The starting design is a 125-residue nanobody whose three CDRs sit against an SRPBCC family protein from Alphaproteobacteria. The structures are models, so every effect on binding described here is a prediction.

Target: MTTIQKTVRINADIDSVWAKISDTAGISNLIGFLASSVQNGDTRTCTLDQGGELVEKIISVDPKLKRVMYSITKSPLNMEFHAASMQVNETENGSELVWTVDLLPPESVEHMEPMLAGACADMETTLAS

Starting nanobody: QVQLQESGGGLVQAGGSLRLSCAASGRTSSIRIVGWFRQAPGKEREFVAAIYWRPGFTKYVDSVKGRFTISRDNSKNTVYLEMNSLKPEDTAVYYCGALTGVGRLPLSVSEVDYWGQGTQVTVSS

Here is the predicted structure of the unmutated complex.
């Protein structure tokens, strides 16, 4: 079992950051390589800028915890298991996003980690705007 | 604060191959997307191909799909354009461009923050 965790420091208040994270249908507004995102109920479909799709199930949007949990159920990576959480926390100077991804098989880390890294670099800006 | 240097241009026969390199230096950690553009005499600079620094996703203009490949060396701050099956229509000055903000492919000329000086590619019939 393999876990990836990224922490993004964001120069914005927690309520503004949570508003963007909890708008799960709008994820493509936060991440450049997501060409589009469409959500119908708890199913989110993201189109990758390179081509291909991620189909995701939104499992939990918890305003008390300021946490979103989702899972990729279909992707070009053909993973055996994927679960992810996006936890927004208040910090002394703003906010932070803790993004945790658990996945199988372990070989999928090679492809998932760069996607998370790129997304986090974009979100440092887009979550603060 | 980002410098880009292209190399690998030259004269080649139609059907031939060339590999262009774009070496980045300076504040390379700020780079989000690197693209190749080209400008033929009397024409505007046009998009050829681009790659996200991470996760390495790529996009190409239709006229080069299947012939050109953009790639990045993970151990170096260098982006390559492998050009195969070259045609006289590919003759141009090729420029490397970098975007340091959030963007999407294909990368437009107006979005580029830093340009290289260009390298000439000439394809003879």
């Amino acid at each position: 079992m393999t876990t990836i965790q990224k922490t993004v420091r964001i120069n914005a208040d927690i309520d503004s950051v949570w508003a963007k994270i909890s708008d799960t249908a709008g994820i493509s507004n936060l991440i450049g390589f997501l060409a589009s995102s469409v959500q119908n109920g708890d199913t989110r479909t993201c189109t990758l800028d390179q081509g291909g799709e991620l189909v995701e199930k939104i499992i939990s949007v918890d305003p008390k915890l300021k946490r979103v949990m989702y899972s990729i159920t279909k992707s070009p990576l053909n993973m055996e298991f994927h679960a992810a959480s996006m936890q927004v926390n208040e910090t002394e100077n703003g906010s932070e996003l803790v993004w945790t991804v658990d996945l199988l098989p372990p070989e999928s880390v090679e492809h998932m980690e760069p996607m998370l890294a790129g997304a986090c670099a974009d979100m440092e800006t887009t979550l603060a705007s | 604060q980002v410098q880009l240097q292209e190399s690998g241009g030259g004269l080649v026969q139609a059907g031939g191959s060339l590999r262009l390199s774009c070496a980045a230096s300076g504040r390379t950690s700020s780079i989000r997307i690197v693209g190749w553009f080209r400008q033929a005499p009397g024409k505007e600079r046009e998009f050829v191909a681009a790659i996200y620094w991470r996760p390495g996703f790529t996009k190409y203009v239709d006229s080069v799909k299947g012939r050109f490949t953009i790639s990045r060396d993970n151990s170096k701050n260098t982006v390559y354009l492998e050009m195969n099956s070259l045609k006289p229509e590919d003759t141009a000055v090729y420029y490397c461009g970098a975007l340091t903000g959030v963007g999407r492919l294909p990368l437009s000329v107006s979005e580029v923050d830093y340009w290289g000086q260009g390298t000439q590619v000439t394809v003879s019939s």

Numbering runs sequentially along each chain. In CDR2, Tyr52, Pro55 and Phe57 gather around the target's Phe33, while Tyr52, Thr58 and Lys59 make polar contacts with its Asp49–Gln50 loop. Arg32 in CDR1 and Arg54 in CDR2 form salt bridges to the target's helical Asp122 and Glu113, respectively. CDR3 contributes packing through Val102 and hydrogen bonds through Arg104 and Leu105. Each variant is compared with the working design, the best so far, which changes only when a variant beats it.

With Val102Ala, predicted affinity falls. Valine touches the target's Asp122 and Thr126, whereas alanine reaches only Asp122, and the binder's Arg104 also loses contact with target Ala35. The smaller side chain probably leaves this edge underpacked.

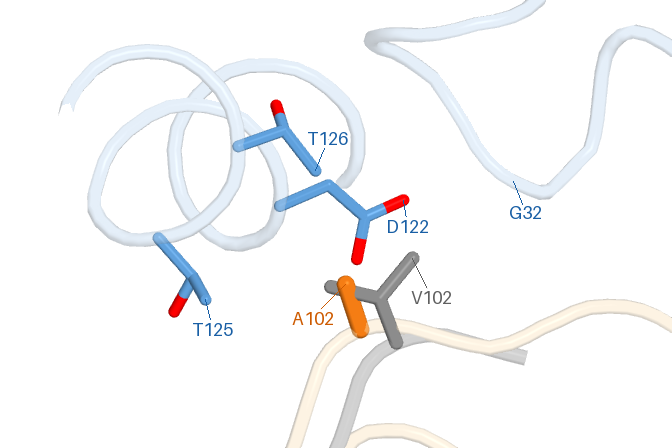
Val102Ala near target Asp122 and Thr126, with the old side chain gray, the new one orange and target residues blue. Here and below, any dashes link polar atoms that lie close in one sampled model; the text follows the consensus of the predictions, so the two can differ.

Arg32Pro/Pro55Lys/Thr58Lys lowers predicted affinity sharply, and the model finds no reliable binding mode. Proline cannot replace the salt bridge to target Asp122, and Lys55 brings a charge to where proline met the target's nonpolar Phe33, Pro114 and Met115. Either could be responsible, as could the change at 58.

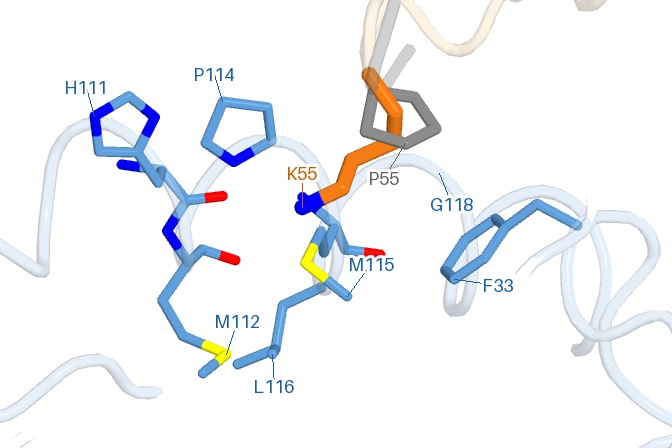
Pro55Lys near target Phe33, Pro114 and Met115, overlaid on the working design's pose.

Predicted affinity also drops steeply for Arg32Leu/Arg54Gln/Phe57Tyr, whose placement is uncertain. The charges that paired with target Asp122 and Glu113 are both gone, and a hydroxyl is added to the ring that lay against target Phe33, Leu48, Gln50 and Met115. Their separate costs are unknown.

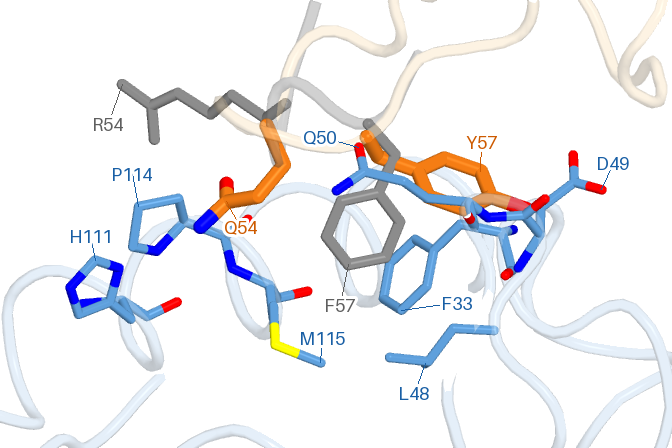
Phe57Tyr and Arg54Gln near target Phe33, Leu48 and Met115, superimposed on the working design's pose.

Arg32Trp/Arg54Lys/Leu105Pro brings a large fall in predicted affinity, again without a dependable pose. Lysine keeps the charge at 54, but tryptophan cannot form an ion pair with target Asp122. Proline also lacks a backbone NH, which may disrupt the hydrogen bond from position 105 to target Asp49.

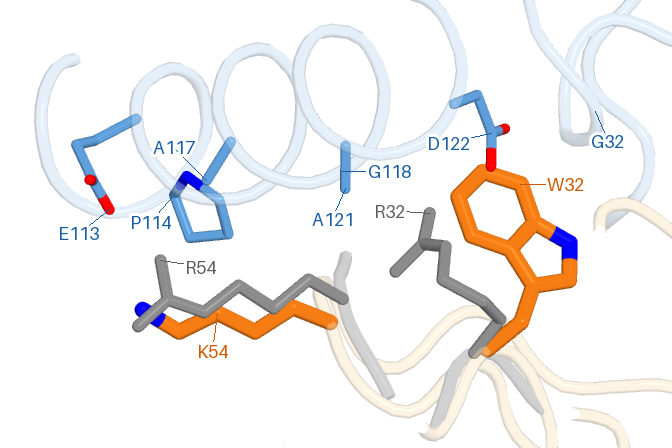
Arg54Lys and Arg32Trp near target Glu113 and Asp122, placed on the working design's pose.

For Arg54Tyr/Pro55Ala/Thr58Ser, predicted affinity rises, and this becomes the working design. Tyr54 gives up the salt bridge to target Glu113 and extends its packing from Ala117 to Gly118 and Ala121. Such small residues leave a flat helix surface that plausibly suits an aromatic ring. Ala55 retains only the contact with target Phe33, and Ser58 preserves the backbone hydrogen bond to Gln50. Tyrosine is an appealing explanation, though its contribution isn't isolated.

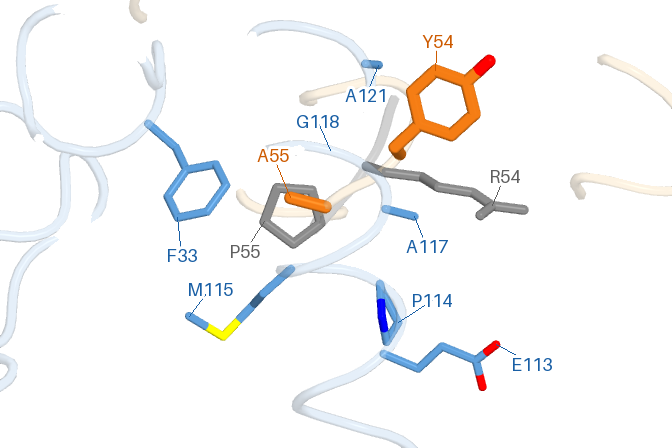
Arg54Tyr and Pro55Ala beside target Phe33, Ala117, Gly118 and Ala121.

Tyr52Asn/Ser58Met/Arg104Val sends predicted affinity far down, with no convincing docked structure. Tyr52 had hydrogen-bonded to target Gly32 and Asp49, and Arg104 to the backbone of Gly32 and Leu34. Asparagine may be too short to bridge those loops, and valine's side chain cannot donate hydrogen bonds.

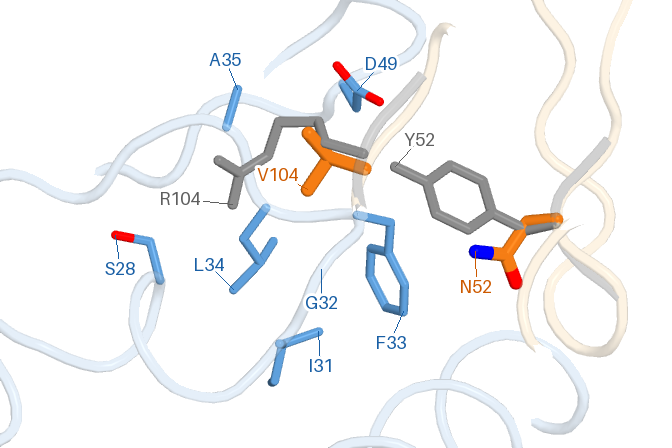
Arg104Val and Tyr52Asn near target Gly32, Leu34 and Asp49, overlaid on the working design's pose.

With Ala55Pro/Phe57Tyr/Arg104Gln, predicted affinity falls heavily and the pose is unresolved. Proline was compatible with the starting interface, so suspicion leans toward the added hydroxyl near target Phe33 or the lost positive charge beside the Gly32–Leu34 backbone.

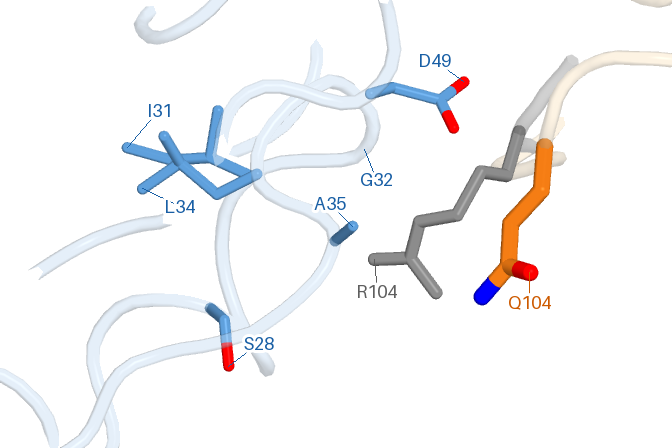
Arg104Gln near target Gly32, Leu34 and Asp49, superimposed on the working design's pose.

Tyr52Arg raises predicted affinity and is carried forward. Arginine keeps the hydrogen bond to target Gly32 and the packing on Phe33, and turns the hydrogen bond with Asp49 into a salt bridge. The binder's Lys59 loses its own bridge to Asp49, so the charge partner is effectively exchanged. Meanwhile, Ala55 shifts from target Phe33 to Met115, and Leu105 gains packing against Asp49 and Gln50. The benefit may come from this whole rearrangement.

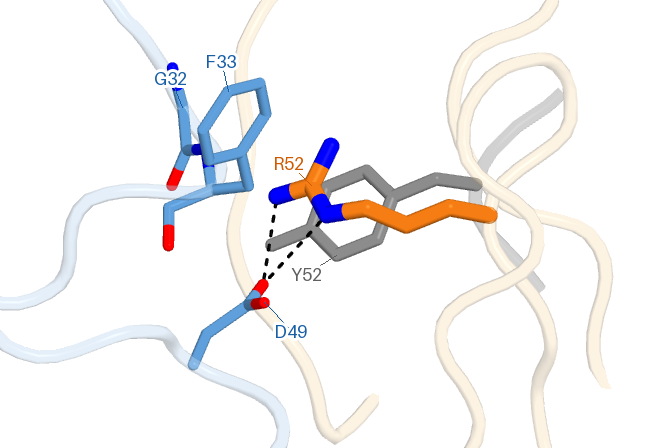
Tyr52Arg with target Gly32, Phe33 and Asp49.

Ala55Met/Gly56Ala/Leu105Phe cuts predicted affinity substantially. Met55 reaches target Phe33 and Pro114 as well as Met115, and Ala56, like glycine, only grazes Gln50. However, Phe105 lacks leucine's contact with Gln50, and the binder's Lys59 loses both its Gln50 packing and its hydrogen bond to the Asp49 backbone. A poorer fit on that loop may outweigh the added packing.

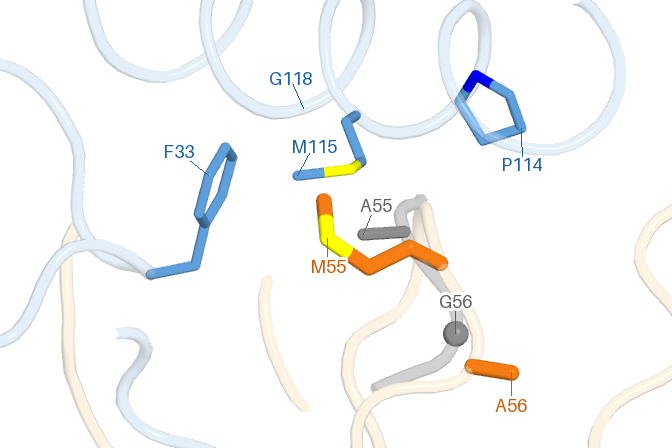
Ala55Met and Gly56Ala near target Phe33, Pro114 and Met115.

Predicted affinity falls with Pro106Arg. Neither residue touches the target consistently, yet Phe57 loses contact with target Phe33 and Leu48, and Ser58 loses its hydrogen bond to Gln50. The effect appears indirect, with a CDR3 change unsettling CDR2.

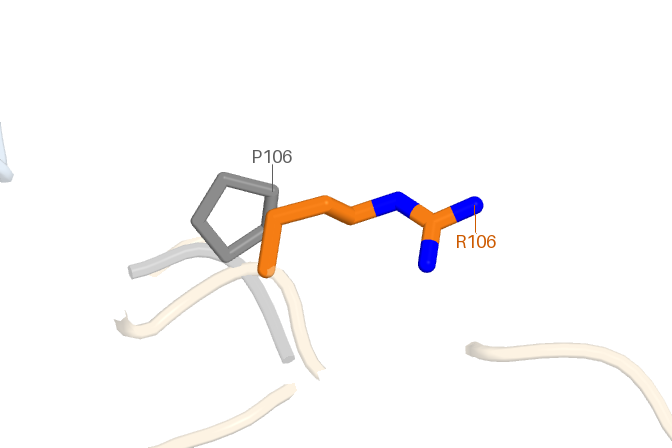
Pro106Arg, with no target residue close enough to show.

Ser30Thr/Ser58Thr/Val102Arg reduces predicted affinity too. Position 30 still has no stable target contact, and Thr58 keeps the bond to target Gln50. Arg102 trades packing on target Asp122 for a hydrogen bond to the Asn29 backbone, while the binder's Arg104 loses its bonds to Ser28 and Gly32. The two arginines may be competing for one loop.

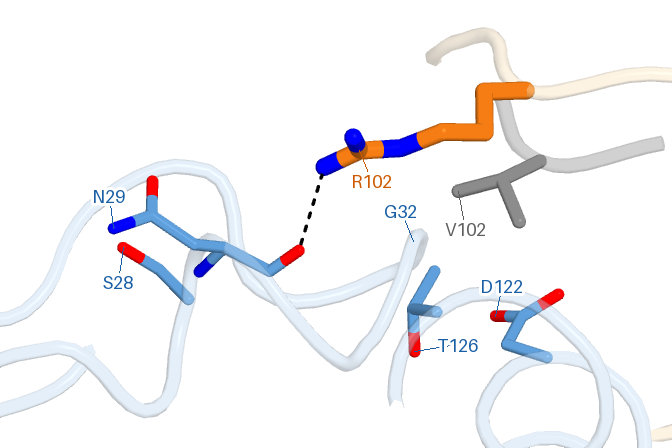
Val102Arg near target Asn29, Gly32 and Asp122.

For Arg32Asp/Arg104Ile/Leu105Arg, the fall in predicted affinity is large and no trustworthy pose emerges. Aspartate would face a like charge in target Asp122, isoleucine cannot make arginine's hydrogen bonds to the target backbone, and Arg105 replaces a leucine packed against Asp49 and Gln50.

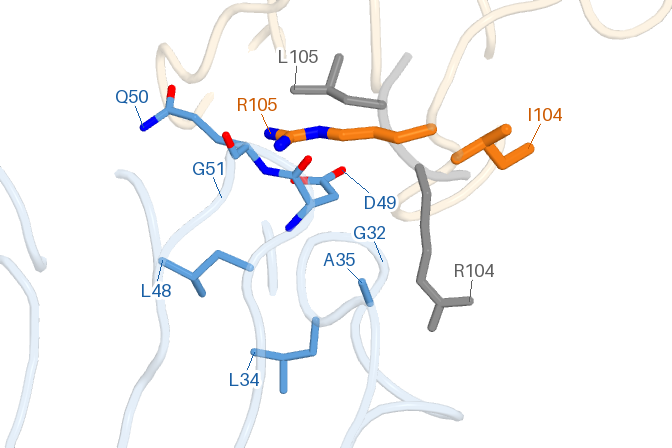
Arg104Ile and Leu105Arg near target Leu34, Asp49 and Gln50, placed on the working design's pose.

Arg32Tyr/Phe57Asn/Lys59His lowers predicted affinity greatly, leaving the binding mode uncertain. It removes the charge facing target Asp122, puts a small polar group in place of the ring against Phe33, Leu48 and Met115, and shortens the side chain that reached the Asp49 backbone. Any of these could contribute.

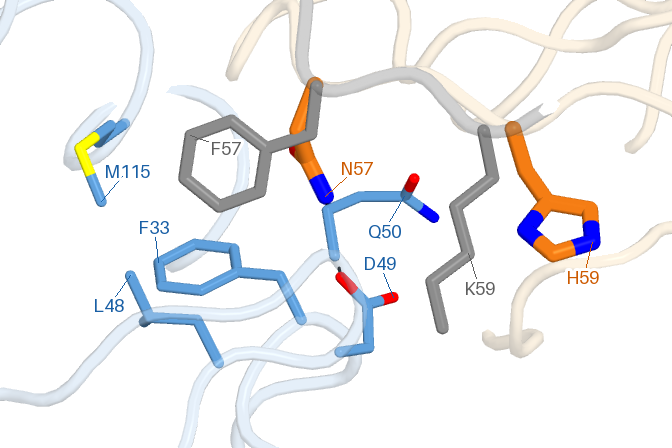
Phe57Asn and Lys59His near target Phe33, Leu48, Asp49 and Met115.

With Gly56Pro, predicted affinity declines. Both residues only brush target Gln50, but the neighboring Tyr54 loses target Ala121 and Ala55 loses Met115. Proline's restricted backbone probably reshapes the CDR2 turn.

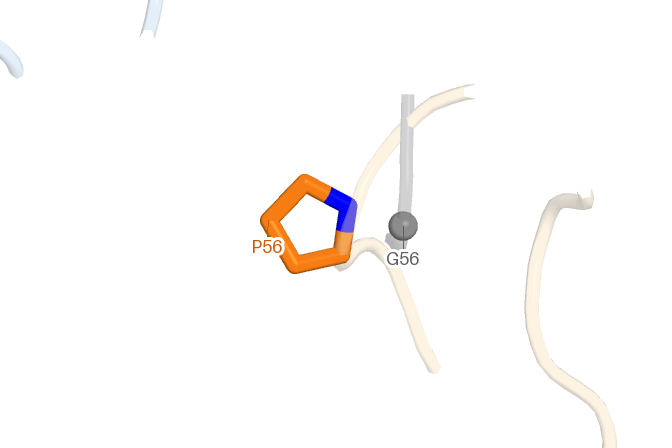
Gly56Pro, with no target residue within drawing range.

Arg52Tyr/Arg104Lys/Pro106Asp increases predicted affinity and becomes the working design. Tyr52 again hydrogen-bonds to target Asp49, Lys59 recovers its salt bridge there, and Ala55 returns to target Phe33. Lys104 keeps the backbone bonds to target Gly32 and Leu34, loses Ser28 and Ala35, and touches Asp49. Asp106 makes no persistent contact. Since arginine beat tyrosine at 52 earlier, the gain probably comes from the CDR3 substitutions or the combination, though the contacts don't settle it.

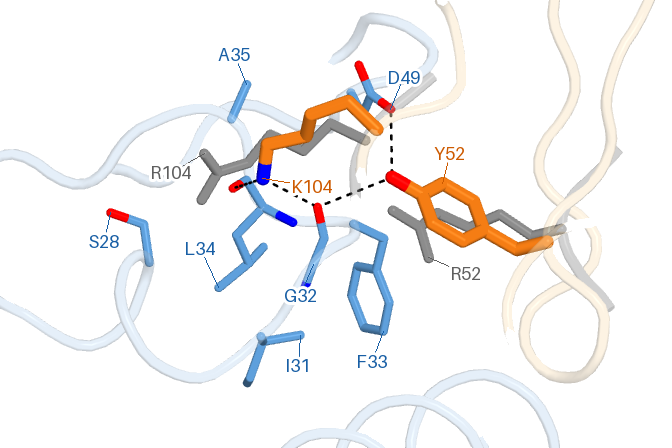
Arg104Lys and Arg52Tyr around target Gly32, Phe33, Leu34 and Asp49.

That design is the best overall, with a confidently modeled interface and predicted affinity far above the start. Its net substitutions are Arg54Tyr/Pro55Ala/Thr58Ser/Arg104Lys/Pro106Asp.

Final nanobody: QVQLQESGGGLVQAGGSLRLSCAASGRTSSIRIVGWFRQAPGKEREFVAAIYWYAGFSKYVDSVKGRFTISRDNSKNTVYLEMNSLKPEDTAVYYCGALTGVGKLDLSVSEVDYWGQGTQVTVSS

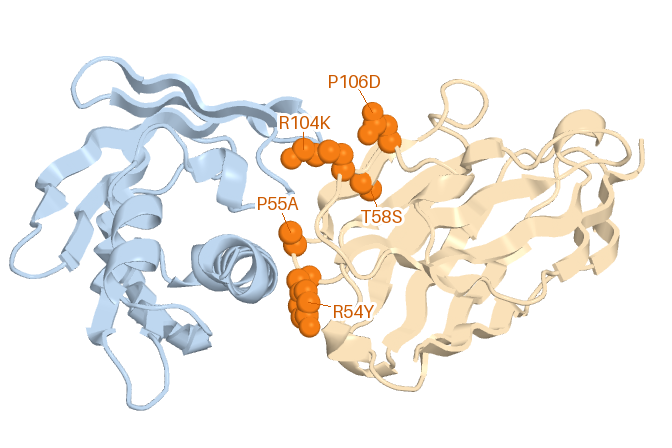
The final complex, with the target pale blue, the binder pale orange and side chains that differ from the start as orange spheres.

For this target, the predictions favor a binder that holds both loops and the adjacent helix. On the helix, that means Arg32 paired with target Asp122, Tyr54 lying over Ala117, Gly118 and Ala121, and a compact Val102. The salt bridge to Glu113 appears dispensable. Around target Phe33, the favored arrangement is Phe57 with a small Ala55 and a flexible Gly56. The target's Gly32–Leu34 backbone suits a long, positive hydrogen-bond donor at 104. Its Asp49–Gln50 loop is served by tyrosine or arginine at 52, depending on context, along with Lys59, Leu105 and the backbone of 58.

The predictions disfavor alanine at 102, proline at 56 and arginine at 106, each tested alone. Replacing Arg32, Phe57 or Leu105, or removing the charge at 104, also looks risky: every such variant falls sharply in predicted affinity, although each carries other substitutions too.